Mutations in a minibinder against a Bacteroidetes polyketide cyclase

The target is a polyketide cyclase from Bacteroidetes bacterium 41-46, or possibly one domain of it. The binding site spans several helices and the neighboring strands and loops, and an 86-residue minibinder lies across it with two helices.

Target sequence: MGRQIRVSRPASELFAIFSDLTNFTRGLPKEQLDKAEVVASADSIRGKMQGFEIGIKVGEKIPFSVVKYESFGPSPIPFRIYVRIEDAGALESLFNIEIEAELSGMFKMMLGGKLQEAVNQLTDRLESAIG

Starting binder: PSSSDTRRLITIFFATLAGVLKRFRRELRPELIQFYKKFIKNGKMSEKEKKEMRYLFKLINPLEDLIEILRDAAKKAKDDKDRKDQ

All structures and all effects of mutations described here are computed, not measured. Each design is compared with the working design, the best so far, and its mutations are kept only if it takes that place. Mutations come in pairs, so their individual roles are inferences. Target residues are labeled as such; all others belong to the binder.

1. L59E+L63K puts charges on helix 2, where L59 touches target F52 and I54, and L63 touches target I54. Predicted binding is weaker. E59 lies against target P76 instead, and K63 has no lasting partner. Charged side chains are probably a poor cover for these hydrophobic strand residues.

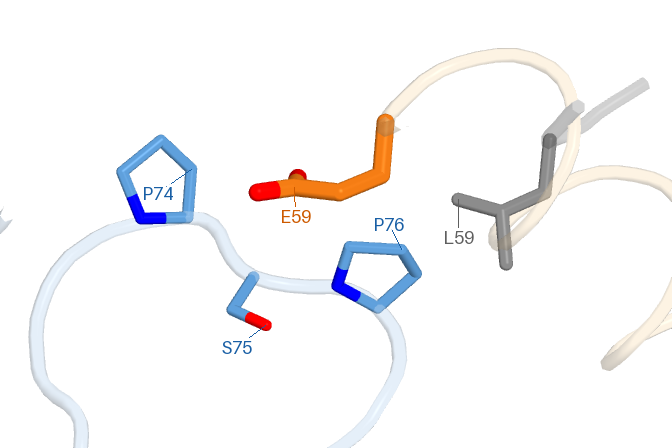
L59E near target P74, S75 and P76, with the old binder overlaid on the new pose; in all close-ups the old side chain is gray, the new one orange and target residues blue. Only one of the repeated predictions is pictured each time, with dashes for its possible hydrogen bonds; the discussion ignores those that don't recur across predictions.

2. F35E+M53H alters F35 in helix 1, which contacts target M106, F107 and M110, and M53 in helix 2, which meets target F107. The design underperforms in silico. E35 keeps only target M106, and H53 makes no consistent contact. This oily patch likely prefers nonpolar partners.

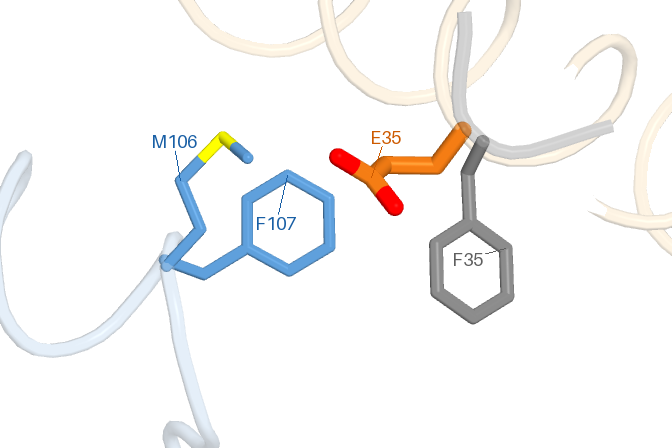
F35E with target M106 and F107, the old binder overlaid on the new pose.

3. F39I+I69R replaces F39, which rests on target M106, and I69, which lies against target K35, A36 and M49. Predicted affinity falls. I39 still reaches target M106, while R69 touches target A36 and V38 and hydrogen-bonds to the backbone of target K48. That bond may not repay the lost packing against target M49.

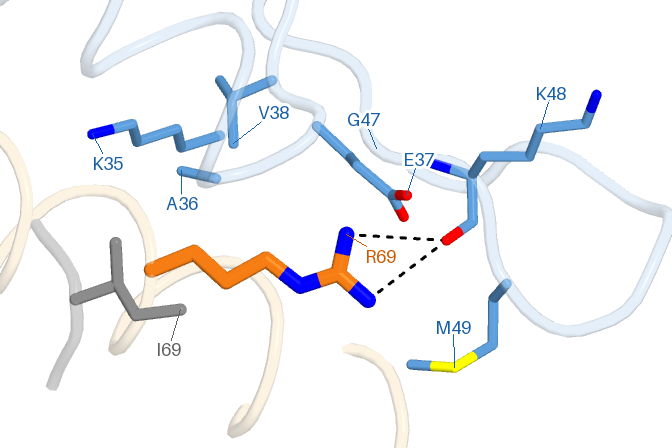
I69R among target K35, A36, V38, K48 and M49.

4. E49I+E52S changes two helix 2 glutamates that touch target F107. E52 also contacts target I77 and hydrogen-bonds to the side chain and backbone of target S104. The design ranks lower, and its placement on the target is uncertain. Serine is plausibly too short to preserve those bonds.

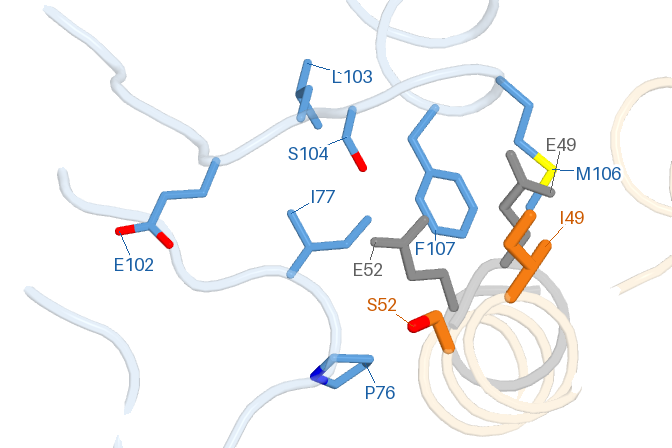
E52S and E49I near target I77, S104, M106 and F107.

5. K44R+E49D makes conservative swaps at K44, a loop residue with no regular target contact, and at E49, beside target F107. Predicted binding is essentially unchanged, and the working design stays. R44 grazes target M106, and D49 moves onto that same residue. Both charges are preserved, which may explain the tolerance.

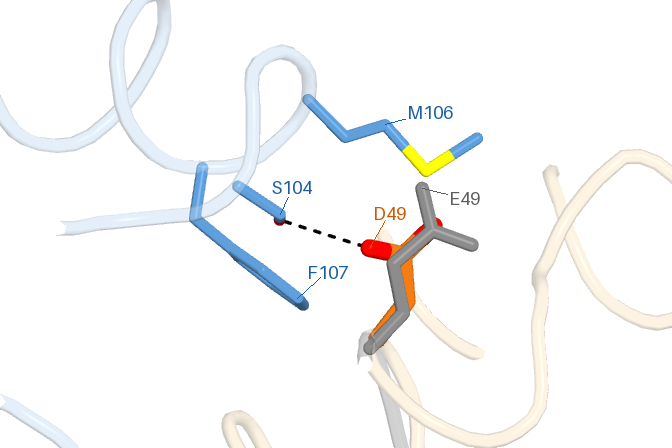
E49D with target S104, M106 and F107.

6. R23K+E49V changes R23, which forms a salt bridge with target E117, and E49, the neighbor of target F107. The pair is predicted to impair binding. K23 only brushes target Q121, and V49 has no stable contact. Design 5 loses the same salt bridge at no evident cost, so the valine may matter more.

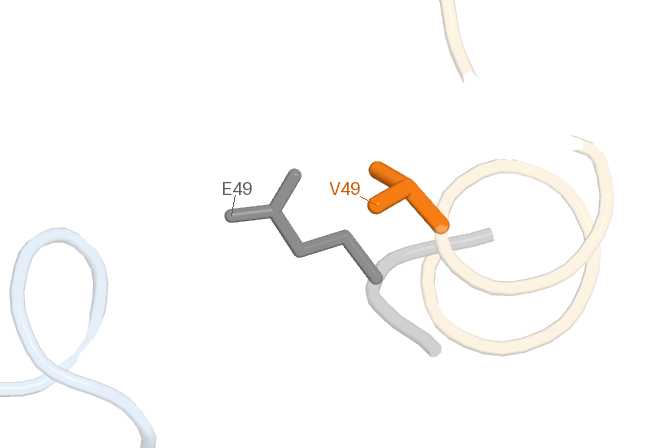
E49V, with the old binder overlaid on the new pose and no target residue close enough to be drawn.

7. L9R+E49K places positive charges at L9, which nestles against target I17, F18 and I130, and at E49, next to target F107. Predicted affinity falls sharply, and no reliable binding arrangement emerges. Arginine in a hydrophobic pocket is a likely cause, though the charge reversal at position 49 may contribute.

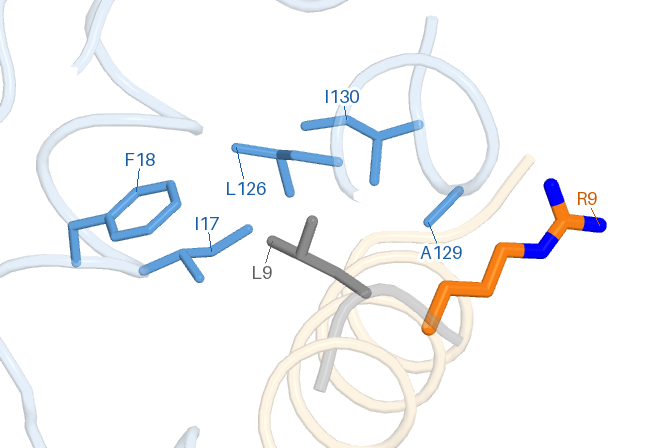
L9R among target I17, F18, L126, A129 and I130.

8. T6R+L66V alters T6, which touches target I17, and L66, which covers target M49 and I54. The design ranks far lower and cannot be placed with confidence. Arginine may suit target I17 poorly, or valine may fall short of the strands; the two explanations cannot be separated.

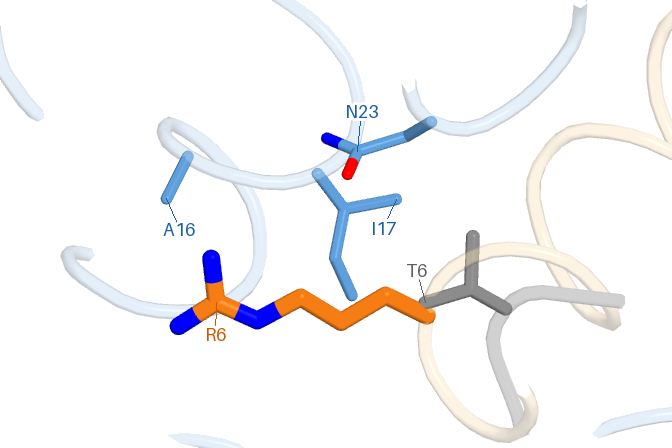
T6R near target A16, I17 and N23.

9. E52D+A73Y shortens E52, the hydrogen-bond partner of target S104, and enlarges A73, which faces target L28 and Q32. Predicted binding weakens. D52 retains target F107 but loses the bonds, suggesting that reach matters as well as charge. Y73 meets target G27 and L28, and its bulk may be why nearby I69 leaves target A36 and M49.

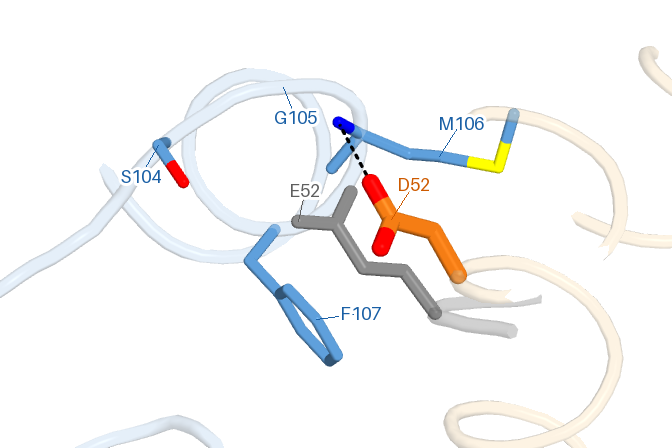
E52D with target S104, G105, M106 and F107, the old binder overlaid on the new pose.

10. D5E+L32E changes D5, salt-bridged to target R9 and close to the like charge of target E13, and L32, which skims target M110. This design underperforms in silico. E5 keeps the bridge, E32 has no persistent contact, and F35 loses target F107. A new charge beside the hydrophobic patch may be unsettling it.

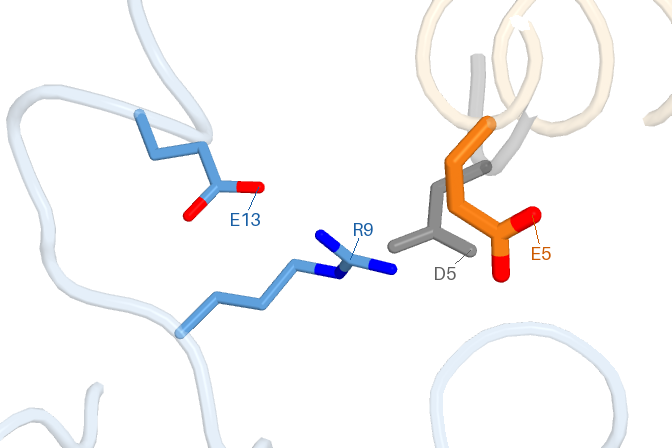
D5E with target R9 and E13.

11. L28Y+F39V exchanges L28, which sits on target L111, and F39, which sits on target M106. Predicted affinity drops. Y28 keeps target L111 and adds target K114, but V39 no longer reaches the target. Lost coverage of target M106 could be responsible, although design 3 keeps that contact and also ranks lower.

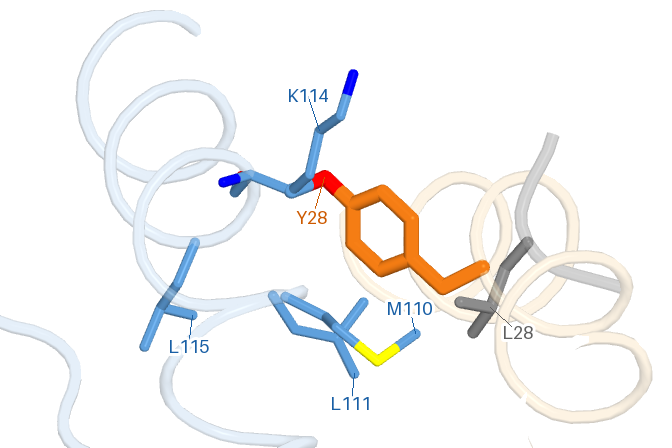
L28Y among target M110, L111, K114 and L115.

12. F35M+E49R replaces the ring that spans target M106, F107 and M110, and reverses the charge next to target F107. The mutations are predicted to impair binding, and the complex has no dependable geometry. Flexible methionine may substitute poorly for a flat ring, or arginine may be unwelcome at position 49.

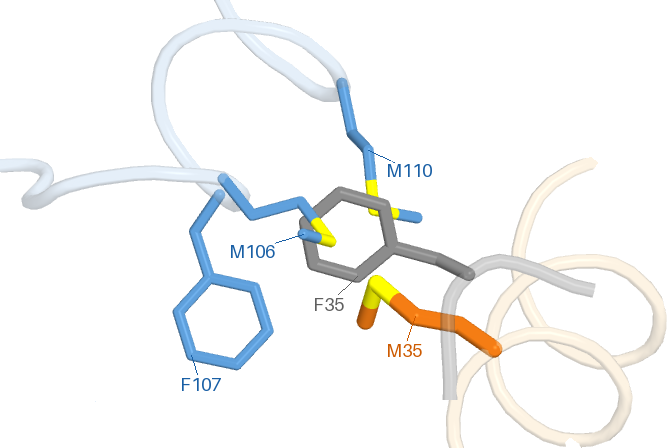
F35M with target M106, F107 and M110.

13. P62Q+D65A changes helix 2 where P62 touches target M49, Q50 and F52, and D65 touches target M49 and hydrogen-bonds to target Q50. It outperforms in silico and becomes the working design. The binder settles differently, with Q62 on target F52 and A65 on target M49. In helix 1, F14 gains target L28, and L17 and V20 gain target L122, while the R23 salt bridge disappears. Removing a proline from the helix, or a charge from beside methionine, may allow a better fit.

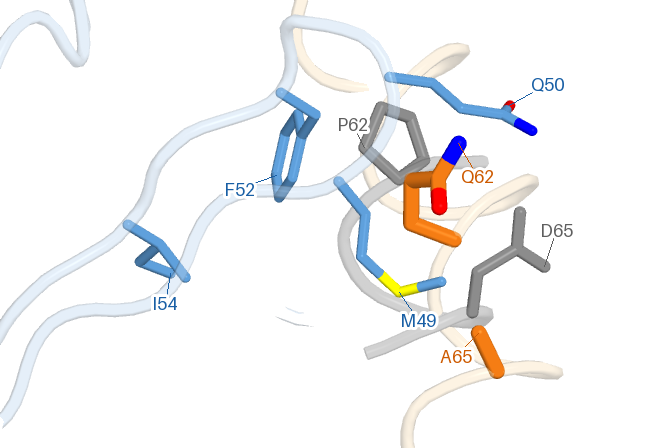
P62Q and D65A with target M49, Q50, F52 and I54.

14. I12W+E31W introduces tryptophans at I12, in light contact with target L126, A129 and I130, and at E31, salt-bridged to target K114. Predicted binding is weaker. W12 lies against target R125, L126 and A129, and W31 against target M110 and K114. The added bulk apparently does not compensate for the lost charge pair.

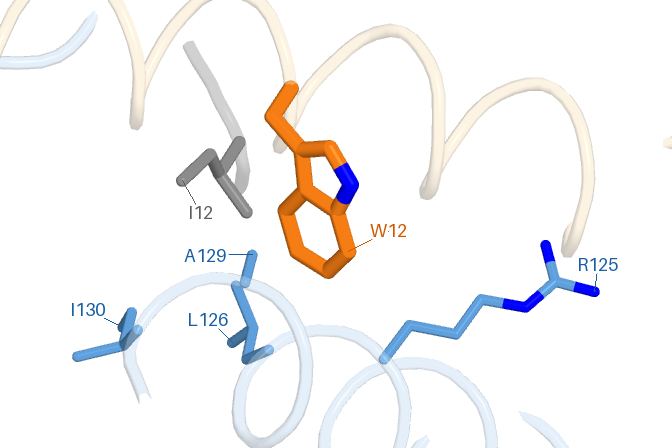
I12W among target R125, L126, A129 and I130.

15. T16N+A77N alters T16, which contacts target L122, R125 and L126, and A77, which by now has no steady partner. Predicted affinity rises, and both mutations are carried forward. N16 touches only target R125, N77 grazes target G27, and F35 loses target F107. These contacts do not explain the gain.

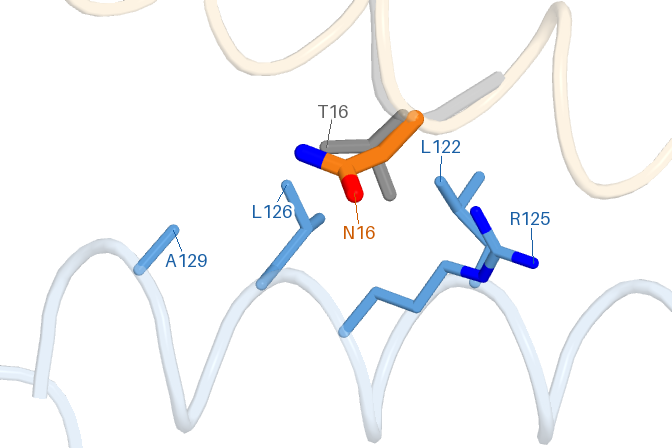
T16N with target L122, R125, L126 and A129.

16. E49L+D72E changes E49, now resting on target M106, and D72, which hydrogen-bonds to target Q32. Predicted binding is much weaker. L49 meets target F107, E72 loses the bond, and the binder repositions, taking F13 off target F24 and F14 off target L28. Losing either the acid at position 49 or the short reach of D72 could disturb the fit.

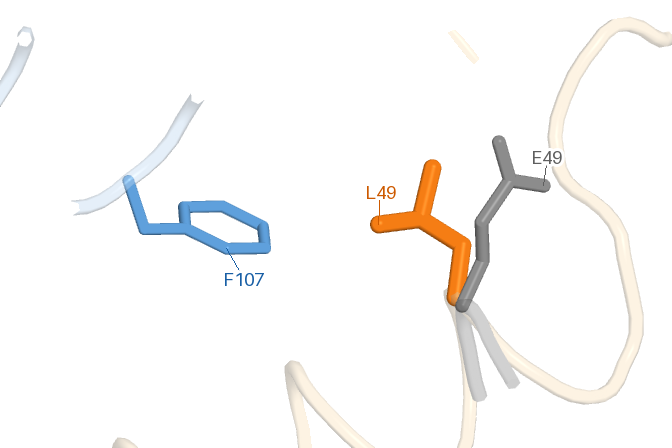
E49L with target F107, the old binder overlaid on the new pose.

17. R23Y+M53T replaces R23, now just brushing target Q121, and M53, now against target M106. The design ranks lower. Y23 makes fuller contact with target Q121, but T53 only skims target F107. As in design 2, a more polar residue at position 53 probably serves this patch less well than methionine.

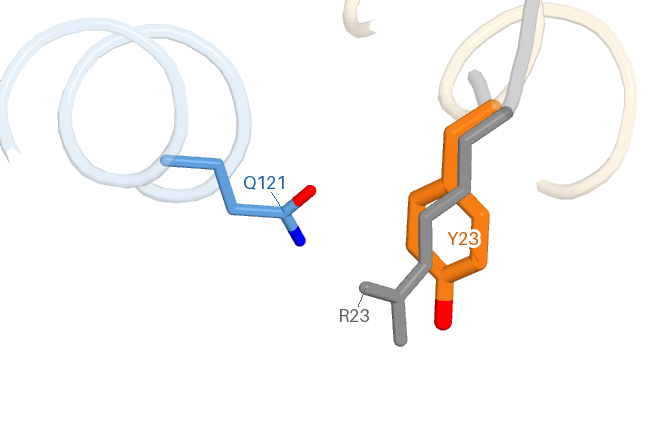
R23Y with target Q121.

18. T6M+G19P changes helix 1 at T6, on target I17, and at G19, at the edge of target R125. The pair is predicted to improve binding and joins the working design. M6 spans target I17 and N23, P19 rests against target R125, and N16 gains a hydrogen bond to that arginine. Longer nonpolar reach may help, as may proline's contact, although proline usually strains a helix.

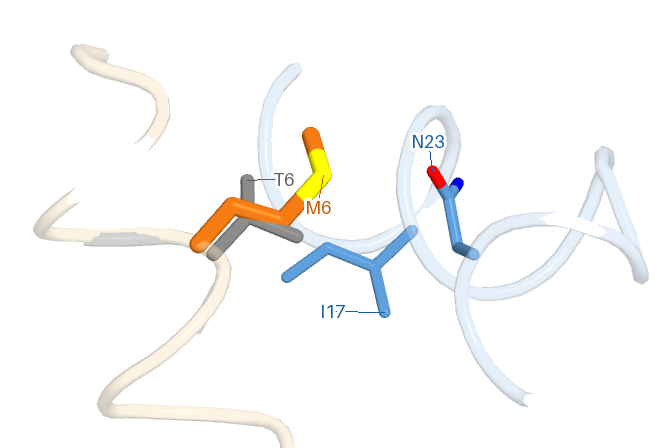
T6M with target I17 and N23.

19. L59V+K76I puts branched side chains at L59, on target F52, and at K76, on target P29. Predicted affinity falls steeply. The binder moves, bringing V59 to target I77 and P78, and I76 to target L28 and A36, while M6 loses target N23 and F14 loses target L28. As in design 1, the replacement for L59 leaves target F52, suggesting that leucine helps hold helix 2 in position.

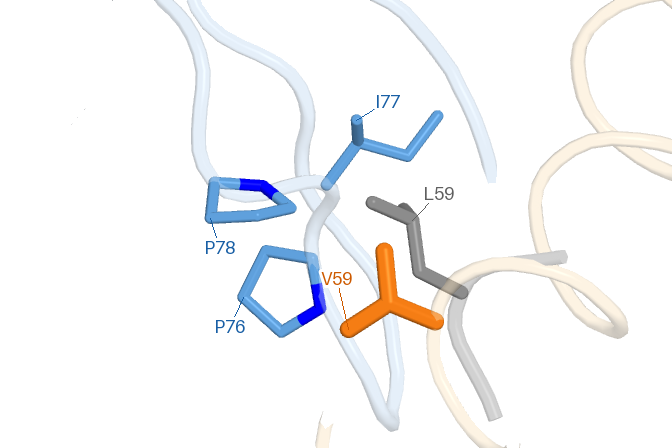
L59V near target P76, I77 and P78, the old binder overlaid on the new pose.

The best design overall is design 18, which carries T6M+T16N+G19P+P62Q+D65A+A77N. Its predicted binding is far stronger than that of the starting binder, and its interface is modelled with confidence.

Final binder: PSSSDMRRLITIFFANLAPVLKRFRRELRPELIQFYKKFIKNGKMSEKEKKEMRYLFKLINQLEALIEILRDAAKKNKDDKDRKDQ

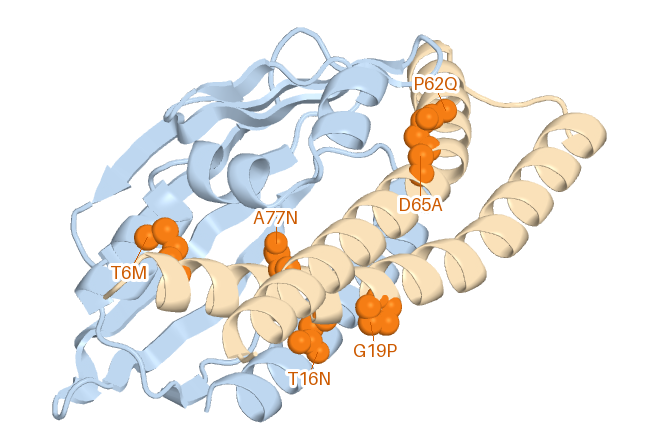
The final complex, with the target pale blue, the binder pale orange and side chains that differ from the start as orange spheres.

The predictions favor continuous nonpolar coverage of this target. On helix 1, M6 and L9 cover target I17; I10, F13, F14, L17 and V20 cover target F24, L28 and L122; and F24 and L28 meet target L111. F35 and M53 flank target F107, while L59, A65 and I69 on helix 2 cover target F52 and M49. Several of these positions are never mutated, so their importance rests on modelled contacts alone.

The favored polar residues have matching partners: E52 with target S104, D72 with target Q32, E31 with target K114, N16 with target R125, and Q62 with target Q50. Position 49 appears to prefer an acid, though it is never changed alone. The predictions argue against charges on the hydrophobic patches, smaller side chains at positions 52, 53 and 59, and added aromatic bulk that displaces existing contacts.